Editing a nanobody against an anaerobic ribonucleoside-triphosphate reductase-activating protein

Target, from Bacillaceae (possibly a single domain): MTALNVAGVYHDSISNGEGWRSVLFVSGCPHRCKGCHNPNTWQQEFGSPYNEEEVFEQLTDNELLDGVTFSGGEPFLYTETLLPLARKIKEKGLNIWVYTGYVWEELLEHAENDLCTHQFLETIDVLVDGRFEIQKKDPSLKFRGSRNQRIIDVKASIKEGVLIELEE

Starting nanobody: QLQLVESGGGLVQAGGSMRLSCAASGTSDSKPNGWHRQAPGKQRELVARIIGSFTYFDDSVKGRFTISRDNTKNTVYLQMNSLKVEDTAVYYCAAPAGPIARLSDLQFYWGQGTQVTVSS

Folding the sequences together gives this model.
């Protein structure tokens, strides 16, 4: 199990997914995208050691939240560790958004051989997939930085067996 | 314990409009946010999804149907315009169920359905 360090917990975000959200930024990112907004998170050692109870309380201490976002480095490096947290968040009736530098197809392939990845996917309402690509940067996009990134209805995509991409 | 009740279906002439509603009661951690339909002899197919301000529509209904939610009433609506005979089906609203113990058990809660019949 890879150790998870927390790069930050942010409250009352409206820019890291739709609605009023708390955001967990994890450390450790294999993608290292040119122009990355969070280059400190490339290093897994950045931030504070993860504690599930502490992080859960920090993320959910506001009764007005719509949901929680996992972002920062790469959340899919930590599916085993994040899964119980995600389940607690869902039990409180909150939605989950996840930002990933992987693409949907890569995650499905990995999930075929890793139960934690598949179960973590099932907790997610919306996935923003794809690496930031500076040559496709478009400041007019909501909740994504470049045109190659997709906003995905994860539960519908799993149910239908095909990608269900959401549009503005 | 989530219960989904569709209403608003019926008979309409081609080119007409109809609005379906789906109200939910019970636990608040699953919310209706989609519509499917099943024509006679066909499989149930996804028609529309909504999450916040983001939507999905099947290609056969784009530009004719819209979807919206009223969070205070926990109700999802499907506005159907420029209806075609091919839109005739039982329409079901859907809410994703929470995770179940096995991957193959991911479920949606479904309503009982409401019949929409488009006559030529």

The binder's CDR2 lies against a largely hydrophobic target patch of Val126, Phe143, Ile151, Ile164 and Leu166, bordered by acidic Glu18, Asp153, Glu167 and Glu168. CDR3 reaches the target helix bearing Lys155, Ile158 and Lys159. Numbering is sequential along each chain, without an antibody scheme.

All structures and outcomes here are computed, not measured. Each variant is made from and compared with the working design, the best binder so far.

1. Phenylalanine 54 to leucine in CDR2 comes with alanine 101 to valine in CDR3. Phe54 rests against target Glu18, Phe143, Ile151 and Leu166 through Glu168, while Ala101 grazes Gln119. True or false: these edits would favor predicted binding?

Result: True, by a wide margin, and both enter the working design. Leu54 keeps most of those neighbors, exchanging target Glu18 for Trp97, while Val101 makes no lasting contact. Leucine may fit the patch better, though its effect is not isolated.

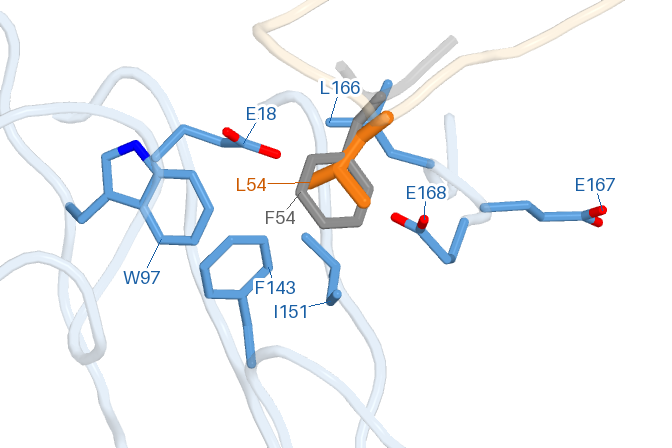
Phenylalanine 54 (gray) to leucine (orange), among target residues (blue) including Trp97, Phe143 and Ile151. Each close-up shows one of several predicted models, with close polar atoms joined by dashes; a bond that most other predictions lack is treated as absent in the text.

2. Isoleucine 51 to valine and leucine 54 to arginine both alter CDR2. Ile51 touches target Val126 and Leu166, and Leu54 sits against Phe143 and Ile151. Would this variant be expected to lose grip?

Result: Yes, its predicted grip loosens greatly. No reliable binding arrangement emerges, but shortening one hydrophobic side chain and putting a charge on another plausibly leaves the patch poorly covered.

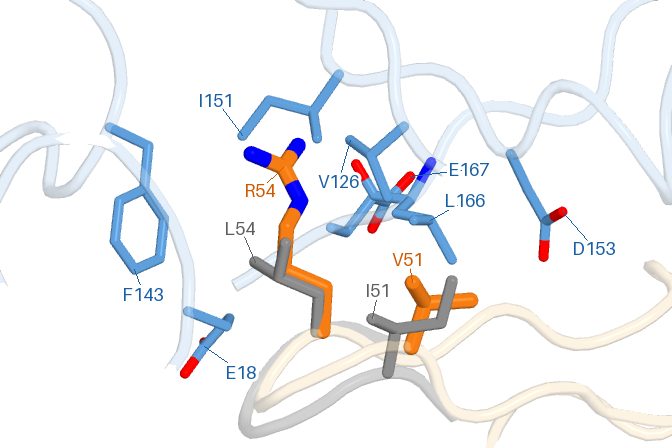
Leucine 54 to arginine and isoleucine 51 to valine, overlaid on the earlier pose near target Val126, Phe143 and Leu166.

3. This variant combines isoleucine 51 to arginine, serine 53 to glutamate and glutamine 107 to glutamate. Ile51 meets target Val126 and Leu166, Ser53 hydrogen-bonds to Glu18 and Glu168, and Gln107 in CDR3 has no regular partner. Would the modelled binder hold more firmly?

Result: No, far less firmly in the prediction, and its placement is uncertain. Glu53 may be repelled by the target glutamates that accepted serine's hydrogen bonds, and Arg51 brings charge to a nonpolar spot.

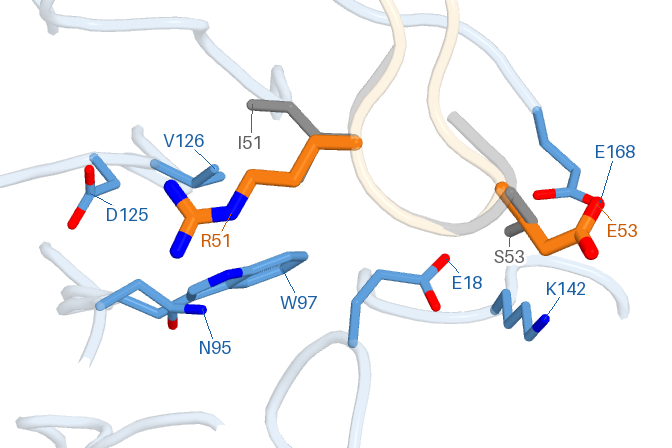
Isoleucine 51 to arginine and serine 53 to glutamate, overlaid on the earlier pose near target Glu18, Val126 and Glu168.

4. Isoleucine 51 to leucine accompanies threonine 55 to asparagine. Ile51 contacts target Val126 and Leu166, while the Thr55 backbone hydrogen-bonds to that of target Glu167. Does the pair help or harm predicted binding?

Result: It harms it greatly. Asn55 preserves the backbone bond, Leu51 trades target Val126 for Asp153, and several CDR3 contacts shift. Leucine's different branching may fit poorly, but asparagine could share the blame.

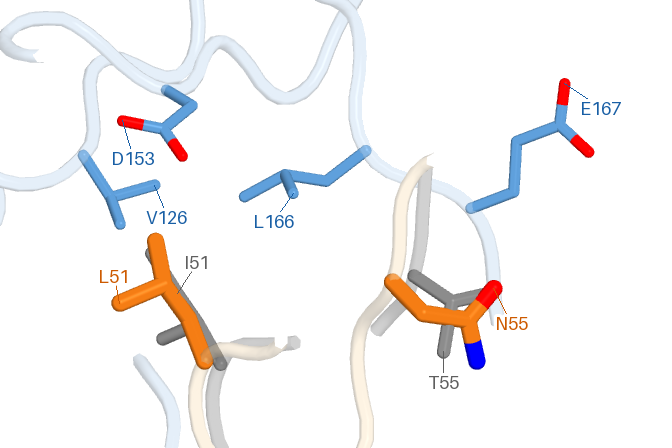
Isoleucine 51 to leucine and threonine 55 to asparagine, with target Val126, Asp153, Leu166 and Glu167.

5. Threonine 55 to tyrosine comes with leucine 103 to arginine. Thr55 pairs with the backbone of target Glu167, and Leu103 in CDR3 leans on Glu122. True or false: the edits would favor modelled binding?

Result: False; they strongly disfavor it. The binder docks differently, with Arg103 touching target Ile164 and making a backbone hydrogen bond to Glu167, while Tyr55 only brushes Ile158. Losing the CDR2 backbone pairing may contribute.

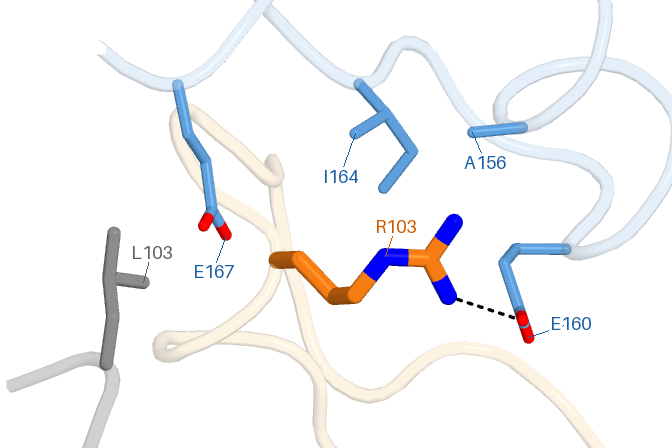
Leucine 103 to arginine near target Ile164 and Glu167, with the old binder superposed on the new pose.

6. The edits are leucine 54 to histidine and threonine 55 to leucine. Leu54 covers target Phe143, Ile151 and Leu166, beside the backbone bond from Thr55 to target Glu167. Would the variant lose predicted grip?

Result: Yes, its computed grip is much looser, with no dependable pose. Polar histidine may suit the patch poorly, and removing threonine's branched side chain might unsettle the extended backbone.

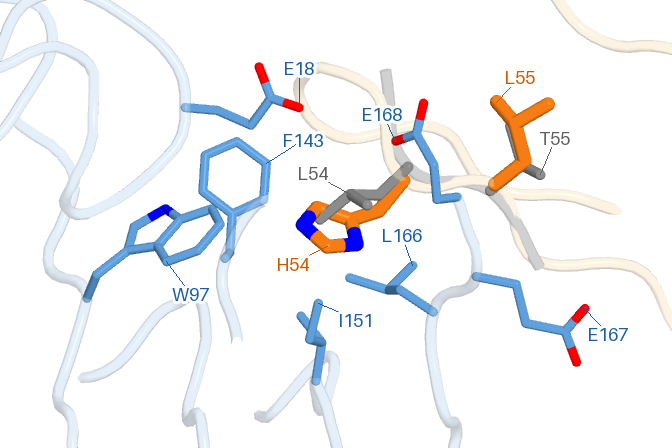
Leucine 54 to histidine and threonine 55 to leucine, overlaid on the earlier pose near target Phe143, Ile151 and Glu167.

7. Isoleucine 51 to threonine joins leucine 54 to phenylalanine and phenylalanine 108 to tyrosine. Ile51 and Leu54 share target Leu166, while Phe108 in CDR3 lies against Lys155 and Lys159. Would this binder be expected to hold more firmly?

Result: No, its predicted hold is far weaker, and it cannot be placed with confidence. Threonine offers less hydrophobic surface at 51, a possible cause, but the three edits cannot be separated.

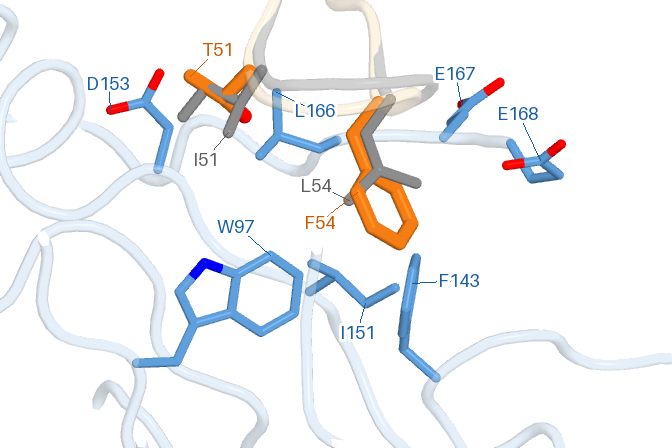
Leucine 54 to phenylalanine and isoleucine 51 to threonine, overlaid on the earlier pose near target Phe143, Asp153 and Leu166.

8. Aspartate 29 to glutamine in CDR1 comes with proline 99 to leucine and glutamine 107 to tryptophan in CDR3. Of the old residues, only Pro99 has steady contacts, with target Lys90 and Glu91. Do these edits help or harm predicted binding?

Result: They help, and all three are carried forward. Trp107 settles against target Glu122, Lys155 and Ile158, and binder Ala97 gains a backbone hydrogen bond to Lys155. Gln29 and Leu99 touch only lightly, so the broad indole ring is the likeliest contributor, though unproven.

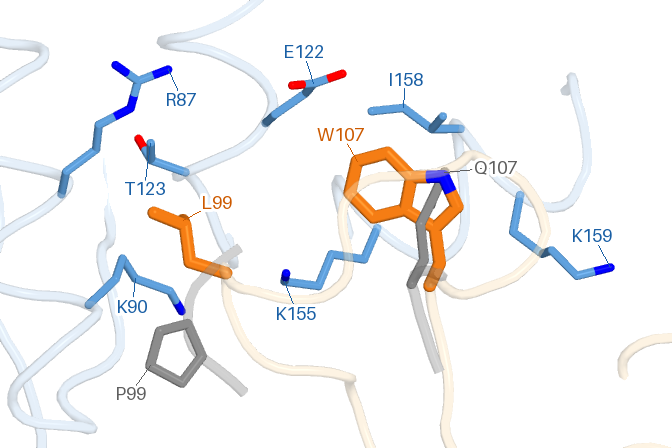
Proline 99 to leucine and glutamine 107 to tryptophan, with target Lys90, Glu122, Lys155 and Ile158.

9. Leucine 54 to phenylalanine is paired with alanine 97 to glutamate. Leu54 occupies the patch around target Phe143, and Ala97 in CDR3 has its backbone bond to target Lys155. True or false: this pair would favor predicted binding?

Result: False; it disfavors it. Glu97 keeps the bond, and Phe54 swaps target Trp97 for Glu18 and Lys142. Binder Trp107 loses its contacts with Glu122, Lys155 and Ile158, which may explain the decline, whichever edit causes it.

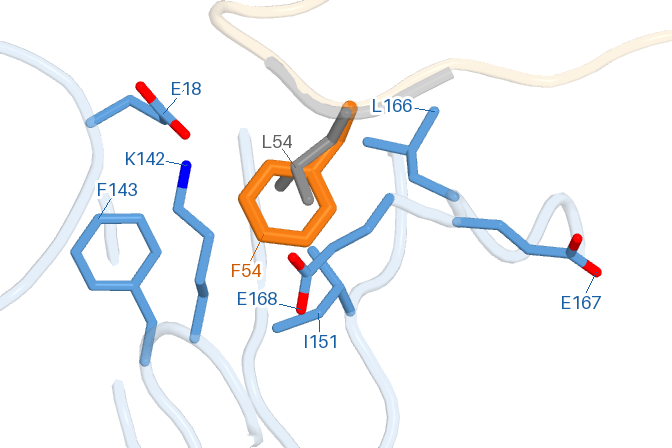
Leucine 54 to phenylalanine, with target Glu18, Lys142, Phe143 and Ile151.

10. Leucine 54 to tyrosine accompanies tyrosine 56 to arginine. Leu54 touches target Phe143, Ile151 and Leu166, and Tyr56 covers Ile164. Would the modelled variant lose grip?

Result: Yes, its predicted grip loosens sharply, leaving no trustworthy pose to inspect. A hydroxyl at 54 may be hard to bury, and arginine may cover target Ile164 less well than a ring.

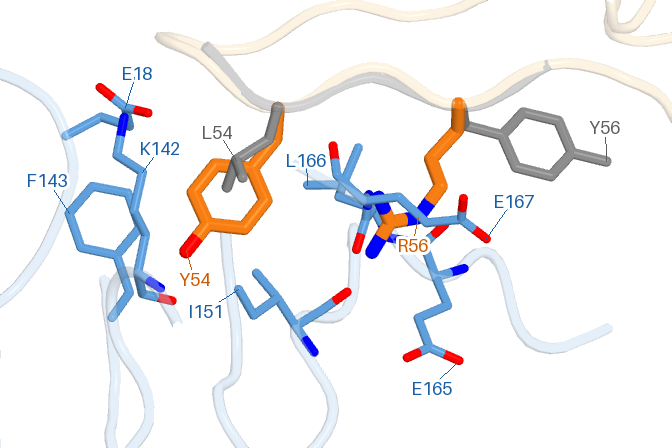
Leucine 54 to tyrosine and tyrosine 56 to arginine, overlaid on the earlier pose near target Phe143, Glu165 and Leu166.

11. Glycine 52 to arginine comes with leucine 54 to phenylalanine. Gly52 just reaches target Glu18, and Leu54 lies on the hydrophobic patch. Would the binder be predicted to hold more firmly?

Result: No, about as firmly as before in the model, so the working design stands. The pose changes, however: Arg52 forms a salt bridge with target Glu112, and Phe54 meets a surface including target Leu108, His118 and Leu121. The tie therefore says little about phenylalanine in the original patch.

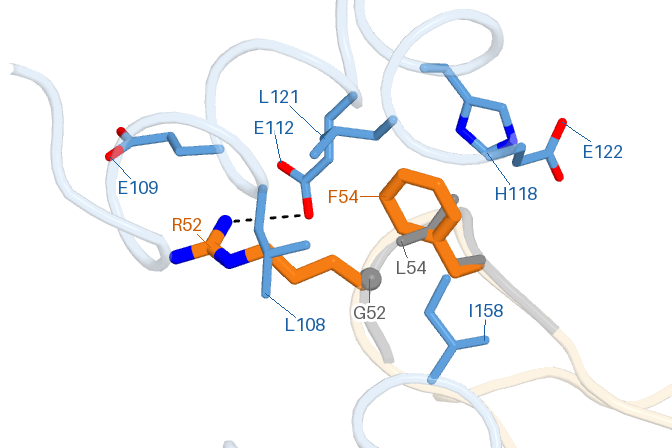
Glycine 52 to arginine and leucine 54 to phenylalanine near target Leu108, Glu112 and His118, with the old binder superposed on the new pose.

12. The edits are glutamine 29 to threonine, serine 53 to tyrosine and tryptophan 107 to alanine. Gln29 skims target Lys92 and Gly93, Ser53 hydrogen-bonds to Glu18 and Lys142, and Trp107 covers Glu122, Lys155 and Ile158. Do they help or harm computed binding?

Result: They harm it severely. The binder repositions, with Tyr53 against target Glu112 and neither Thr29 nor Ala107 in steady contact. Losing both serine's bonds and tryptophan's surface probably undermines the earlier arrangement.

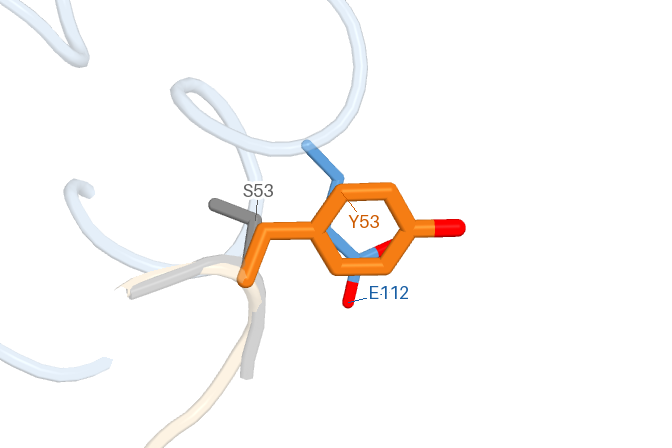
Serine 53 to tyrosine near target Glu112, with the old binder superposed on the new pose.

13. Tyrosine 56 to histidine joins leucine 99 to asparagine. Tyr56 rests on target Ile164, while Leu99 grazes Arg87 and Lys90. True or false: these edits would favor predicted binding?

Result: False; they disfavor it. His56 keeps target Ile164 and adds a hydrogen bond to the Glu165 backbone, while Asn99 brushes Lys90 and Glu91. These contacts do not explain the decline.

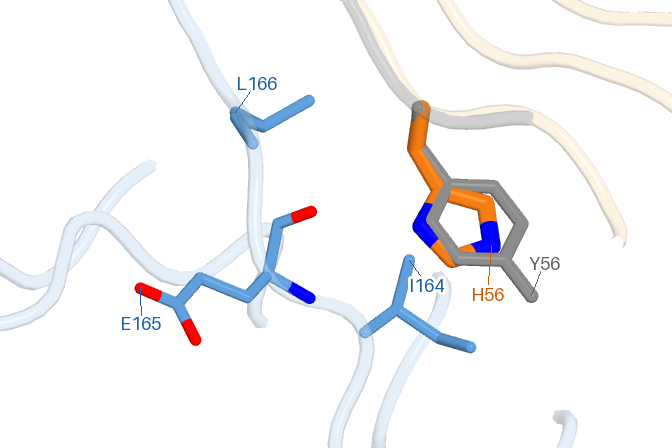
Tyrosine 56 to histidine, with target Ile164, Glu165 and Leu166.

14. Arginine 49 to methionine comes with isoleucine 51 to tyrosine in CDR2. Arg49 forms a salt bridge with target Asp153, and Ile51 touches Val126 and Leu166. Would the variant be expected to lose grip?

Result: Yes, its predicted grip is much weaker. Tyr51 contacts target Glu18 and Val126 and hydrogen-bonds to Asn95 and Trp97, while Met49 merely rests on Ala156. The lost salt bridge, together with hydrogen bonds lost by binder Ser53 and Ala97, may outweigh those gains.

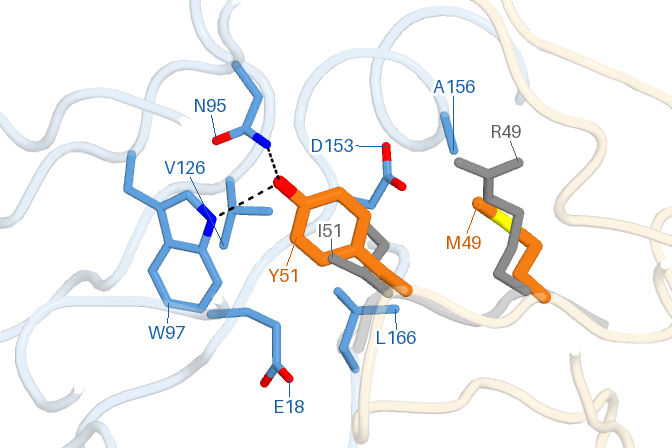
Isoleucine 51 to tyrosine and arginine 49 to methionine, with target Asn95, Trp97, Asp153 and Ala156.

15. Isoleucine 51 to tryptophan accompanies alanine 97 to valine. Ile51 lies on target Val126 and Leu166, and Ala97 makes a backbone bond to Lys155. Would the modelled binder hold more firmly?

Result: Yes, its predicted hold is firmer, and both edits join the working design. Trp51 retains those neighbors, adds target Asn95 and Asp125, and hydrogen-bonds to Asp153. Val97 keeps the backbone bond. The indole probably offers wider coverage plus a well-placed donor, though valine may also contribute.

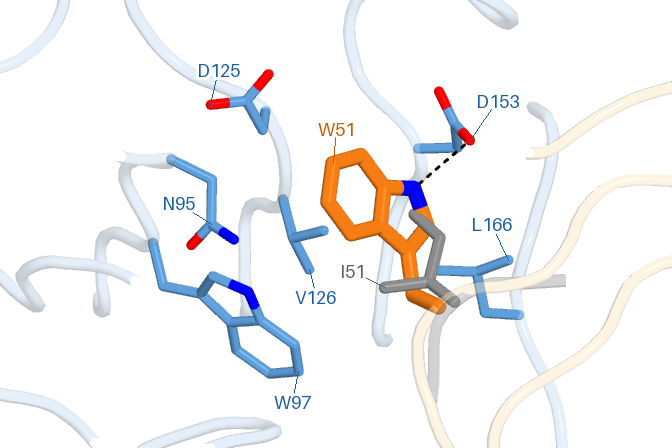
Isoleucine 51 to tryptophan, with target Asn95, Asp125, Val126, Asp153 and Leu166.

16. Arginine 49 to lysine is paired with leucine 54 to lysine. Arg49 bridges to target Asp153 and touches Ala156, while Leu54 covers Phe143, Ile151 and Leu166. Does the pair help or harm predicted binding?

Result: It harms it greatly, and no convincing pose remains. Lys49 keeps the charge but may miss arginine's bonding geometry, while Lys54 would probably bury a charge on the hydrophobic patch.

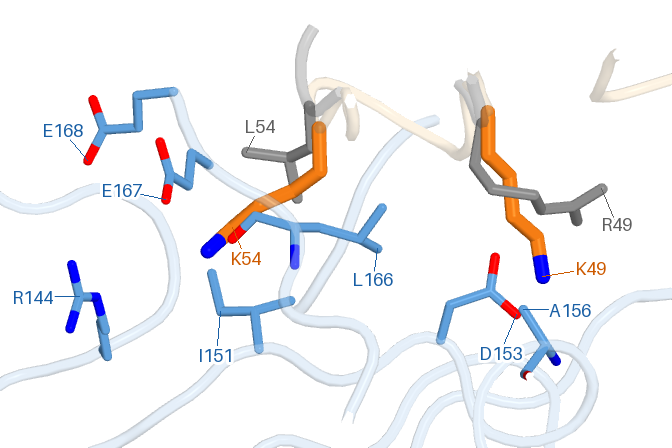
Leucine 54 to lysine and arginine 49 to lysine, overlaid on the earlier pose near target Ile151, Asp153 and Leu166.

The best design is variant 15, predicted to bind far better than the start, with a confidently modelled interface. Its accumulated edits give Gln29, Trp51, Leu54, Val97, Leu99, Val101 and Trp107.

Final sequence: QLQLVESGGGLVQAGGSMRLSCAASGTSQSKPNGWHRQAPGKQRELVARIWGSLTYFDDSVKGRFTISRDNTKNTVYLQMNSLKVEDTAVYYCAAPVGLIVRLSDLWFYWGQGTQVTVSS

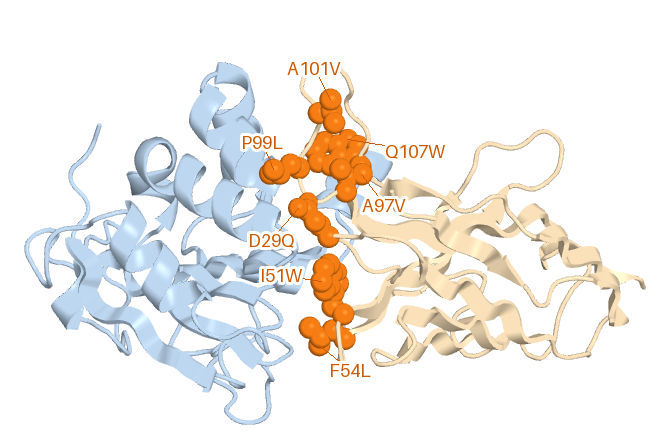
The whole final complex, with the target pale blue, the binder pale orange and side chains that differ from the start as orange spheres.

Because edits always come in groups, preferences at single positions are inferences. In binder CDR2, the predictions favor leucine at 54 on target Phe143, Ile151 and Leu166, and tryptophan at 51 covering Val126 while bonding to Asp153. Around them, they favor keeping Arg49 for its salt bridge to target Asp153, small polar Ser53 beside Glu18, Thr55 along the Glu167 backbone, and Tyr56 over Ile164. In CDR3, they favor aromatic Trp107 and Phe108 against the target's Lys155 helix, with a small nonpolar residue at 97.

The predictions argue against charged or polar side chains at binder position 54, smaller or charged ones at 51, acidic or bulky ones at 53, and replacing Arg49 or Thr55. Extra hydrogen bonds alone are not enough: the favored designs add packing while preserving the polar contacts around the patch.